Minibinder design against a putative acetyltransferase from Planctomycetes bacterium Pla163

The target was a putative acetyltransferase from Planctomycetes bacterium Pla163, possibly one domain of the full protein.

Target sequence: MHEPSHVIRTVRPATVEDALAICELHVAAWQRAYRGIVPDRVLEALTVESKLEQRRALLAAGERTNLVAERGGAVIGWSAFGPGRDDDAGGAGELYAIYVHPDHWRGGAGRALLVASEAGLAEEGYGRATLWVLRDNVRTRAFYEAGGWRADGTGTEHVFDGAAVPSVRYARTLVSGQGRPSPTDAPSTRP

The site lay along the target strand from G155 to F160, with a hydrophobic patch (W30, V42, L46) and a charged region (R85, D86, D87, E94) nearby. The binder had 90 residues, and its third strand ran alongside that target strand.

Starting binder: GLSPYVAGVTMEKEVKGVDITYSFRFLTKRGLSEEEREKVHEDNVRYIRKVMVELGVFFVRLSQPRRVKELSKSPYYEVIEIKVFVDPDA

Predicted structure:
Amino acid sequence: MHEPSHVIRTVRPATVEDALAICELHVAAWQRAYRGIVPDRVLEALTVESKLEQRRALLAAGERTNLVAERGGAVIGWSAFGPGRDDDAGGAGELYAIYVHPDHWRGGAGRALLVASEAGLAEEGYGRATLWVLRDNVRTRAFYEAGGWRADGTGTEHVFDGAAVPSVRYARTLVSGQGRPSPTDAPSTRP
Amino acid sequence: GLSPYVAGVTMEKEVKGVDITYSFRFLTKRGLSEEEREKVHEDNVRYIRKVMVELGVFFVRLSQPRRVKELSKSPYYEVIEIKVFVDPDA
Repeated sequence: MHEPSHVIRTVRPATVEDALAICELHVAAWQRAYRGIVPDRVLEALTVESKLEQRRALLAAGERTNLVAERGGAVIGWSAFGPGRDDDAGGAGELYAIYVHPDHWRGGAGRALLVASEAGLAEEGYGRATLWVLRDNVRTRAFYEAGGWRADGTGTEHVFDGAAVPSVRYARTLVSGQGRPSPTDAPSTRP
Repeated sequence: GLSPYVAGVTMEKEVKGVDITYSFRFLTKRGLSEEEREKVHEDNVRYIRKVMVELGVFFVRLSQPRRVKELSKSPYYEVIEIKVFVDPDA
């Protein structure tokens, strides 16, 4: 759906107060995006209540960078990123999550979150980043590929209540200072 | 299944916050050639993946299994780690 031009969408850091809205959009996105990929029994068992306490704790701990996308004062999307967790990723950063509430798909929020997350990872000092996507989630894989991410040949499984669901790793180079024409400004001094 | 070369396997788990590391120790019945070690390693990785699925009733992502120790004398011995990320957010 195309959003009207007068509706402002922004990306900002999340706070612990965003935990409920994040859980709501996360559950909604899973139940819509993963039908036919993740077993129905797993999707139907998802509840906001089962995720809320852990989400609040993760936000309060501050070990990940979390962004939310807002539209008209409502949180409609969320991303999380930070240090890579895979030993074979060469110290790359990782995009842990990016989700948009299904009612707001195709409105640019996903792209805005992805671009902001890439910039955030670059600002944190990563020259490269990885992410994992379920192998059969063709729509989301196409979204990442359009954003310049490529499968790197590595696969694993996500395990949901005893069901193994294949996933693939994507990677991209993060470009600090792309479009910055300063010959003396070389971003080489970023700490 | 478990490789016919393997005499025994043990599993040890270490919990750090929400993440879990499993260490699988494989001991073979005899020394192995380099070619045999590669084959046994592939079999051991396959065994680990099967075990992790059978253990997992969680919302998790599995790391790649990674050999962290290898003793290539007789008998052959290797330790392979796999990490479990309990909040997969993917």

All structures and effects on binding described here were computed by a predictive model, not measured. Each variant was compared with the parent, the best design up to that point.

1. F58->L ranked about the same as the parent. In the loop before binder strand 3, the phenylalanine had only grazed target V159 and D161, and the leucine rested against D161. The aromatic ring seemed to add little here.

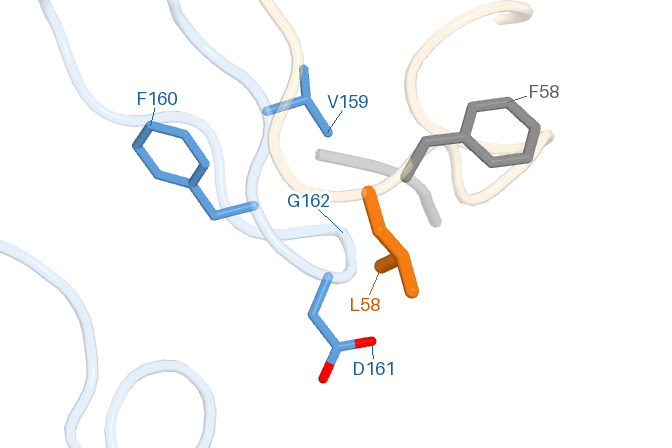
F58->L near target V159 to G162, with the old side chain in gray, the new one in orange and target residues in blue. Dashes in these pictures mark polar contacts in a single prediction; the discussion ignores those that don't recur across predictions.

2. D87->I was predicted to be harmless. This binder loop residue exchanged salt bridges with target R55 and R64 for nonpolar contact with H158 and F160. Binder P88 moved from target H158 to Q54, R55 and L58. The new contacts may have offset the lost charge pairs, and the parent was kept.

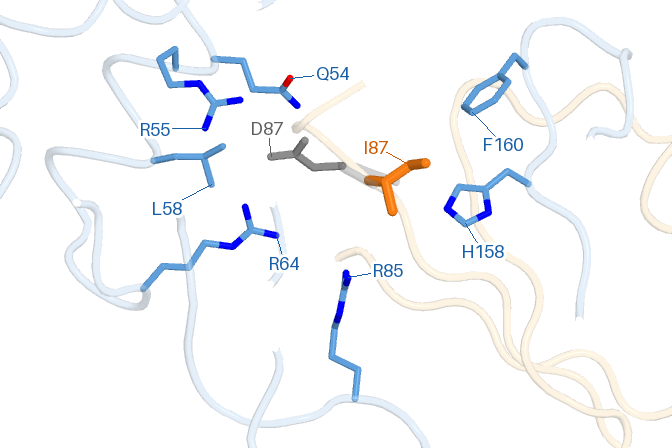
D87->I with target R55, R64, H158, F160 and nearby residues.

3. F58->M left the ranking essentially unchanged. Like leucine, the flexible methionine lay against target D161. Elsewhere, binder D87 switched its salt bridge from target R55 to R85, and binder P88 left H158, with no net benefit.

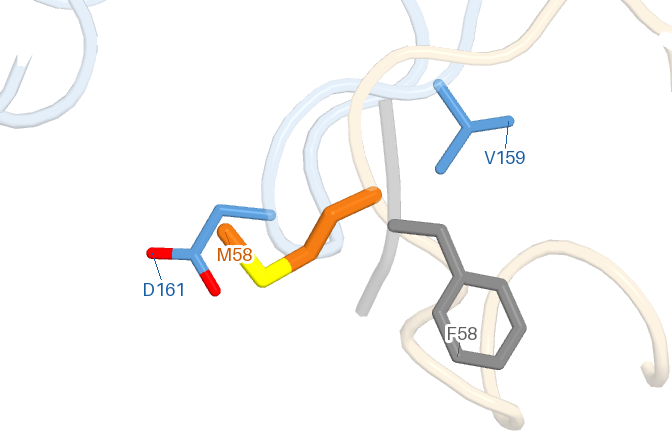
F58->M beside target V159 and D161.

4. R61->K gave a poorer predicted binder. From binder strand 3, the arginine had formed salt bridges with target D86 and E94 and lain against W132, T156 and H158, despite the like charge of R85 nearby. The lysine variant could not be placed reliably. Charge alone was apparently insufficient: lysine is shorter and lacks the flat guanidinium group that can hydrogen-bond in several directions.

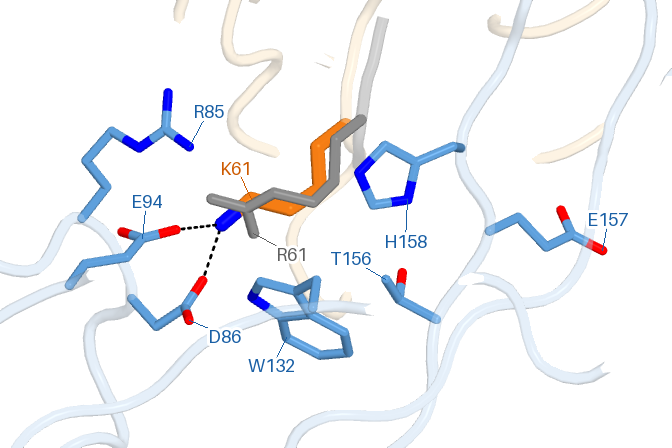
R61->K among target R85, D86, E94, W132 and T156 to H158.

5. L62->Y ranked level with the parent and was not adopted. The leucine, on binder strand 3, had made backbone hydrogen bonds to target T156 and E157 and touched V159, whereas the tyrosine only brushed V159. Binder R61 also lost contact with T156, and binder Q64 lost its hydrogen bond to G155. The contacts did not explain why these losses were tolerated.

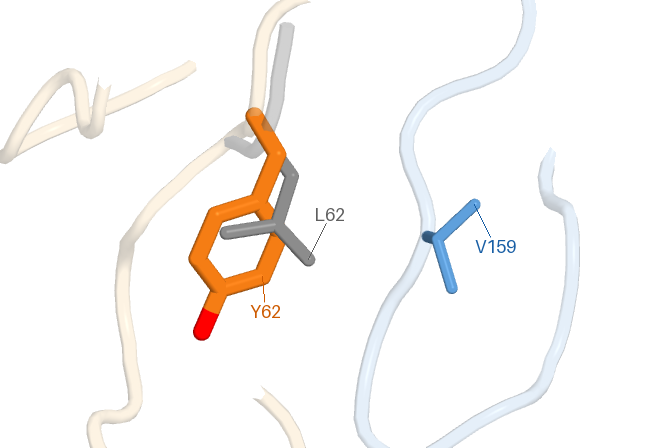
L62->Y beside target V159, with the old binder superposed on the new pose.

6. R61->D was predicted to destabilize the complex severely. A short, negative side chain replaced the arginine that had paired with target D86 and E94, and no dependable binding mode emerged. Lost reach and repulsion from those acids were both plausible causes.

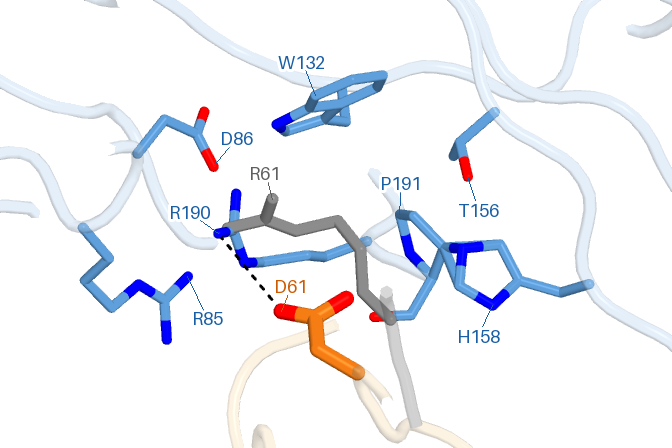
R61->D with target residues including R85, D86, W132 and H158.

7. R61->E ranked far worse, and its placement on the target was uncertain. Glutamate reaches further than aspartate but likewise cannot form the arginine's salt bridges with target D86 and E94. Any attraction to target R85 evidently failed to compensate.

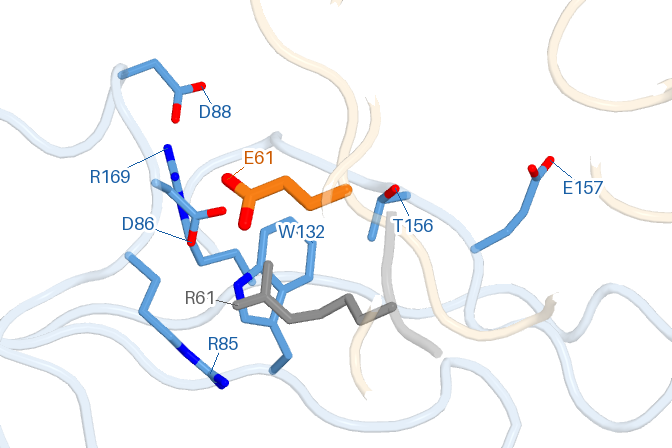
R61->E near target R85, D86, W132 and T156, with the variant superposed on the parent's pose.

8. D89->N was predicted to be neutral. Near the binder's C-terminus, the aspartate had only skimmed target Y96, A97 and Y99. The uncharged asparagine lay against Y96 and A97 and hydrogen-bonded with Y96, I98, W132, Y144 and H158, while binder P88 reached target Y99 and binder A90 reached Y34 and L134. These additions brought no gain, perhaps because the tail's position was loosely defined, and the parent stayed.

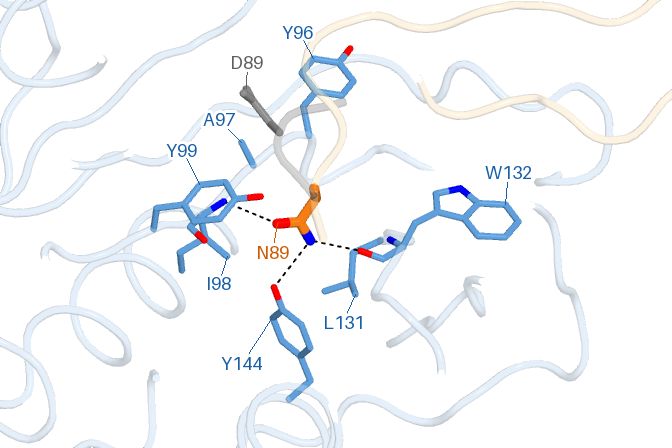
D89->N near target Y96 to Y99, W132 and Y144, with the old binder superposed on the new pose.

9. R49->Y was predicted to be harmful. The arginine, on binder helix 1, had made only glancing contact with target T156, yet the tyrosine variant had no trustworthy pose. That contact did not account for the drop. A long, positive side chain may have suited the surroundings of acidic target E157 better than a rigid ring.

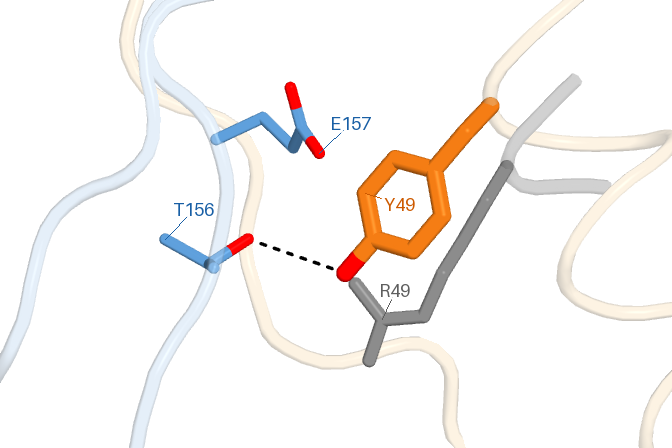
R49->Y near target T156 and E157.

10. R61->A gave a much poorer predicted binder, with no convincing placement. A methyl group could neither reach target D86 and E94 nor cover W132, T156 and H158. Since alanine adds no negative charge, the result suggested that losing the arginine was damaging even without repulsion.

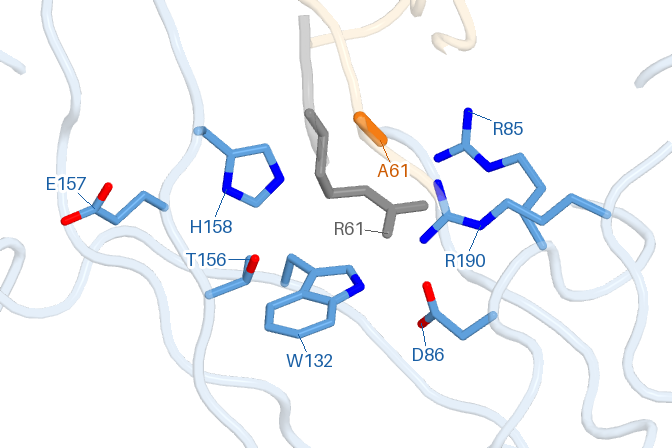
R61->A with target R85, D86, W132, T156 and their neighbors.

11. R61->N ranked far below the parent, and the model could not settle on a complex. Asparagine can donate hydrogen bonds, but it is short and neutral. Polarity alone did not appear to replace the salt bridges to target D86 and E94.

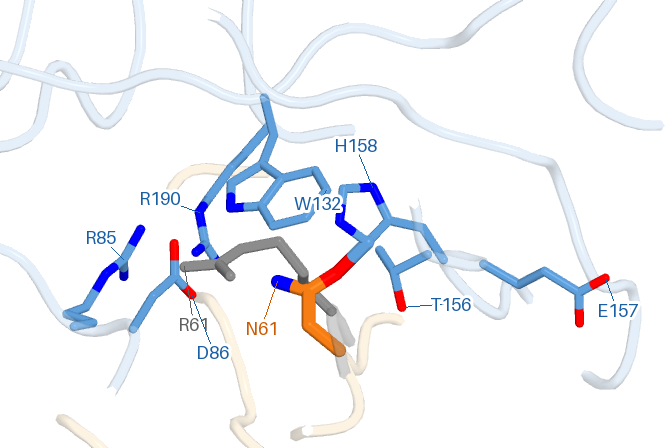
R61->N with target residues including R85, D86, W132 and H158.

12. V60->M was predicted to stabilize the complex greatly and became the new parent. On binder strand 3, methionine kept the valine's backbone pairing and nonpolar contact with target V159, but the pose shifted. Binder V18 gained contact and a backbone hydrogen bond with target E63, and binder D19 formed a salt bridge with R64. Binder L62, D87 and P88 lost their contacts with target V159, R55 and H158, respectively. The longer, unbranched side chain may have let the binder settle where another loop could engage the target.

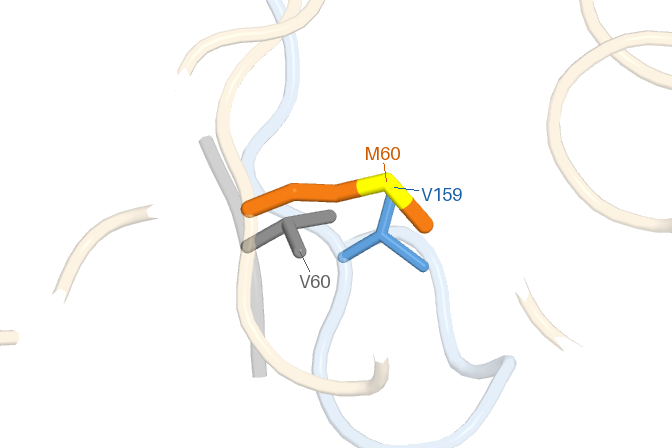
V60->M against target V159.

13. F58->L, now on the M60 parent, again made no appreciable difference and was not kept. Both residues touched target D161 and paired with it backbone to backbone. That hydrogen bond needs no particular side chain, which probably helped explain the tolerance.

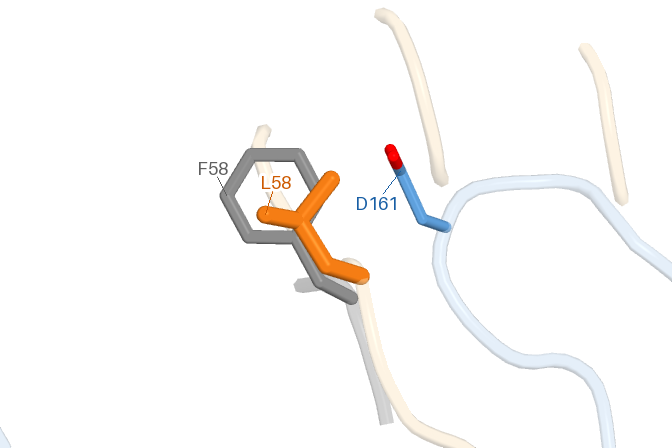
F58->L beside target D161.

14. V45->A gave a better predicted binder and joined M60 in the parent. On binder helix 1, valine and alanine alike were only marginally in contact with target E157. Binder A90 traded a backbone hydrogen bond to target W30 for packing against it, and binder Q64 lost contact with T154. These changes did not clearly explain the gain. Alanine's stronger preference for helices may have contributed.

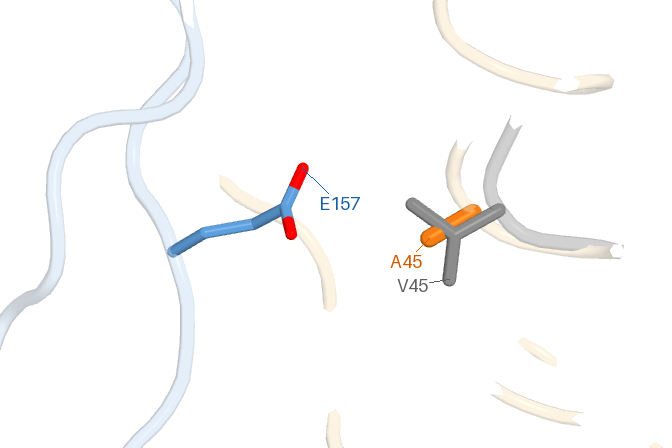
V45->A near target E157.

15. F85->Y ranked about even with the parent, which was retained. On binder strand 4, the ring still lay against target R85, and the tyrosine added a hydrogen bond to its backbone. Binder D19 and I20 also engaged R85, while binder R61 and E81 were no longer close to the like charges of target R85 and D87. These changes looked favorable, and the contacts left the lack of improvement unexplained.

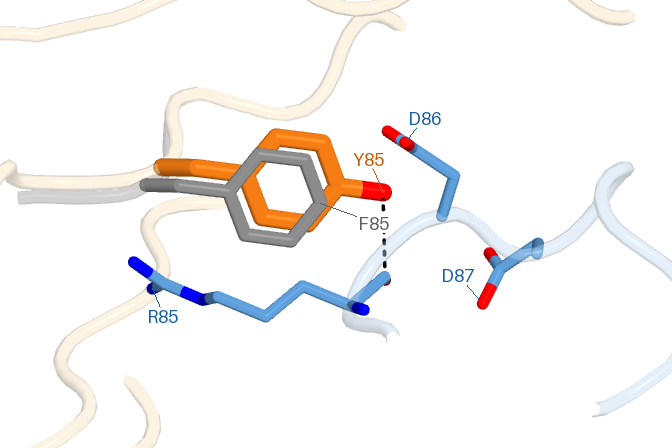
F85->Y beside target R85, D86 and D87.

16. P88->Y was predicted to be harmless but offered no advantage. In the binder's tail, proline had touched target L58 and R64. Tyrosine kept L58, exchanged R64 for Q54 and made a backbone hydrogen bond to R55, while binder A90 reached target F160. The tail again seemed able to swap partners at little cost.

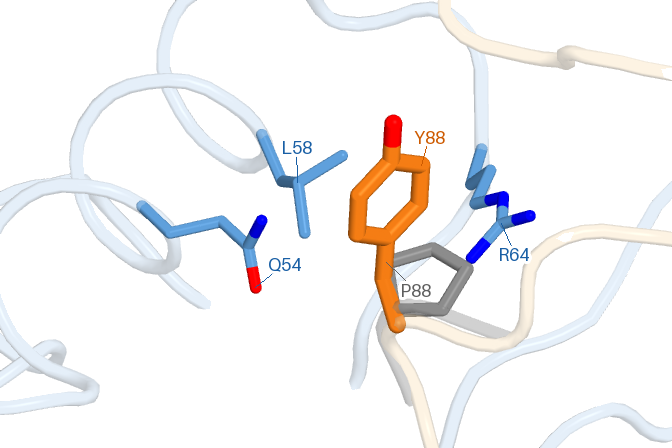
P88->Y with target Q54, L58 and R64.

17. R61->N, repeated on the A45/M60 parent, was predicted to be very harmful. The parent's arginine still bridged target D86 and E94 and lay against W132, T156 and H158, whereas the asparagine variant had no reliable pose. The improved design apparently still depended on this side chain.

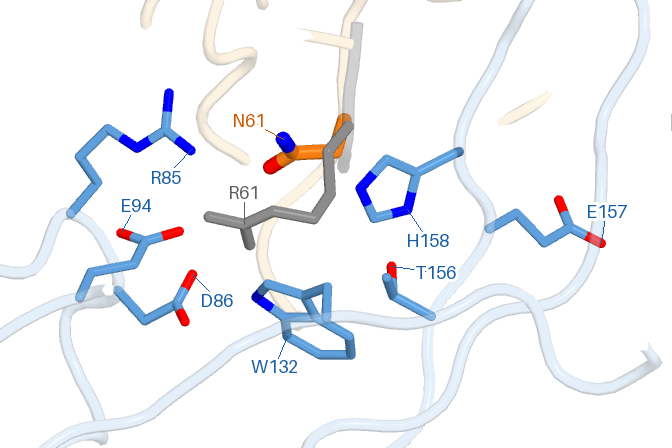
R61->N among target R85, D86, E94, W132 and T156 to H158.

The best design overall was variant 14, carrying V45->A/V60->M. It ranked far better than the start, and its interface was predicted with confidence.

Final binder: GLSPYVAGVTMEKEVKGVDITYSFRFLTKRGLSEEEREKVHEDNARYIRKVMVELGVFFMRLSQPRRVKELSKSPYYEVIEIKVFVDPDA

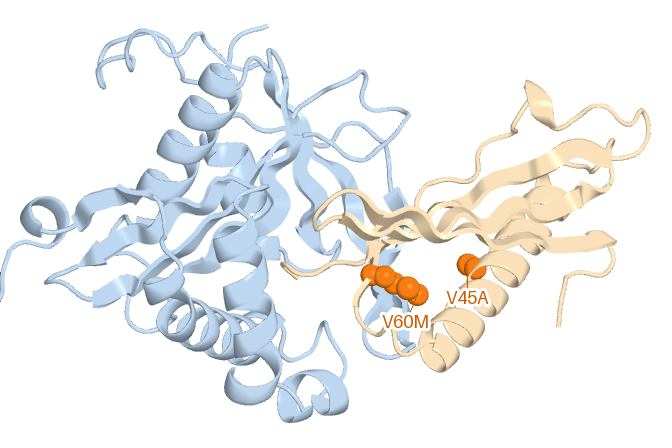
The final complex, with the target in pale blue, the binder in pale orange and the side chains changed from the start as orange spheres.

The predictions favored a binder that paired its backbone with the target strand, using positions 58, 60 and 62 against target D161, V159 and E157. The clearest side-chain requirement was arginine at binder 61, reaching target D86 and E94 and lying against W132, T156 and H158. Methionine was strongly preferred to valine at binder 60. On the binder helix, alanine beat valine at 45, and arginine beat tyrosine at 49, where it formed a salt bridge with target E157 in the final model.

Other contacts were modelled but never tested by mutation. Binder F59 occupied the hydrophobic patch of target W30, V42, L46 and F160, binder R66 and K83 paired with target D87, and binder V18 and D19 engaged target E63 and R64.

Binder positions 58, 62, 85 and 87 to 89 tolerated the replacements tried, and extra hydrogen bonds there did not improve predicted binding. The predictions argued against tyrosine at binder 49 and, above all, against giving up binder R61: lysine ranked worse, and acidic or short neutral residues far worse.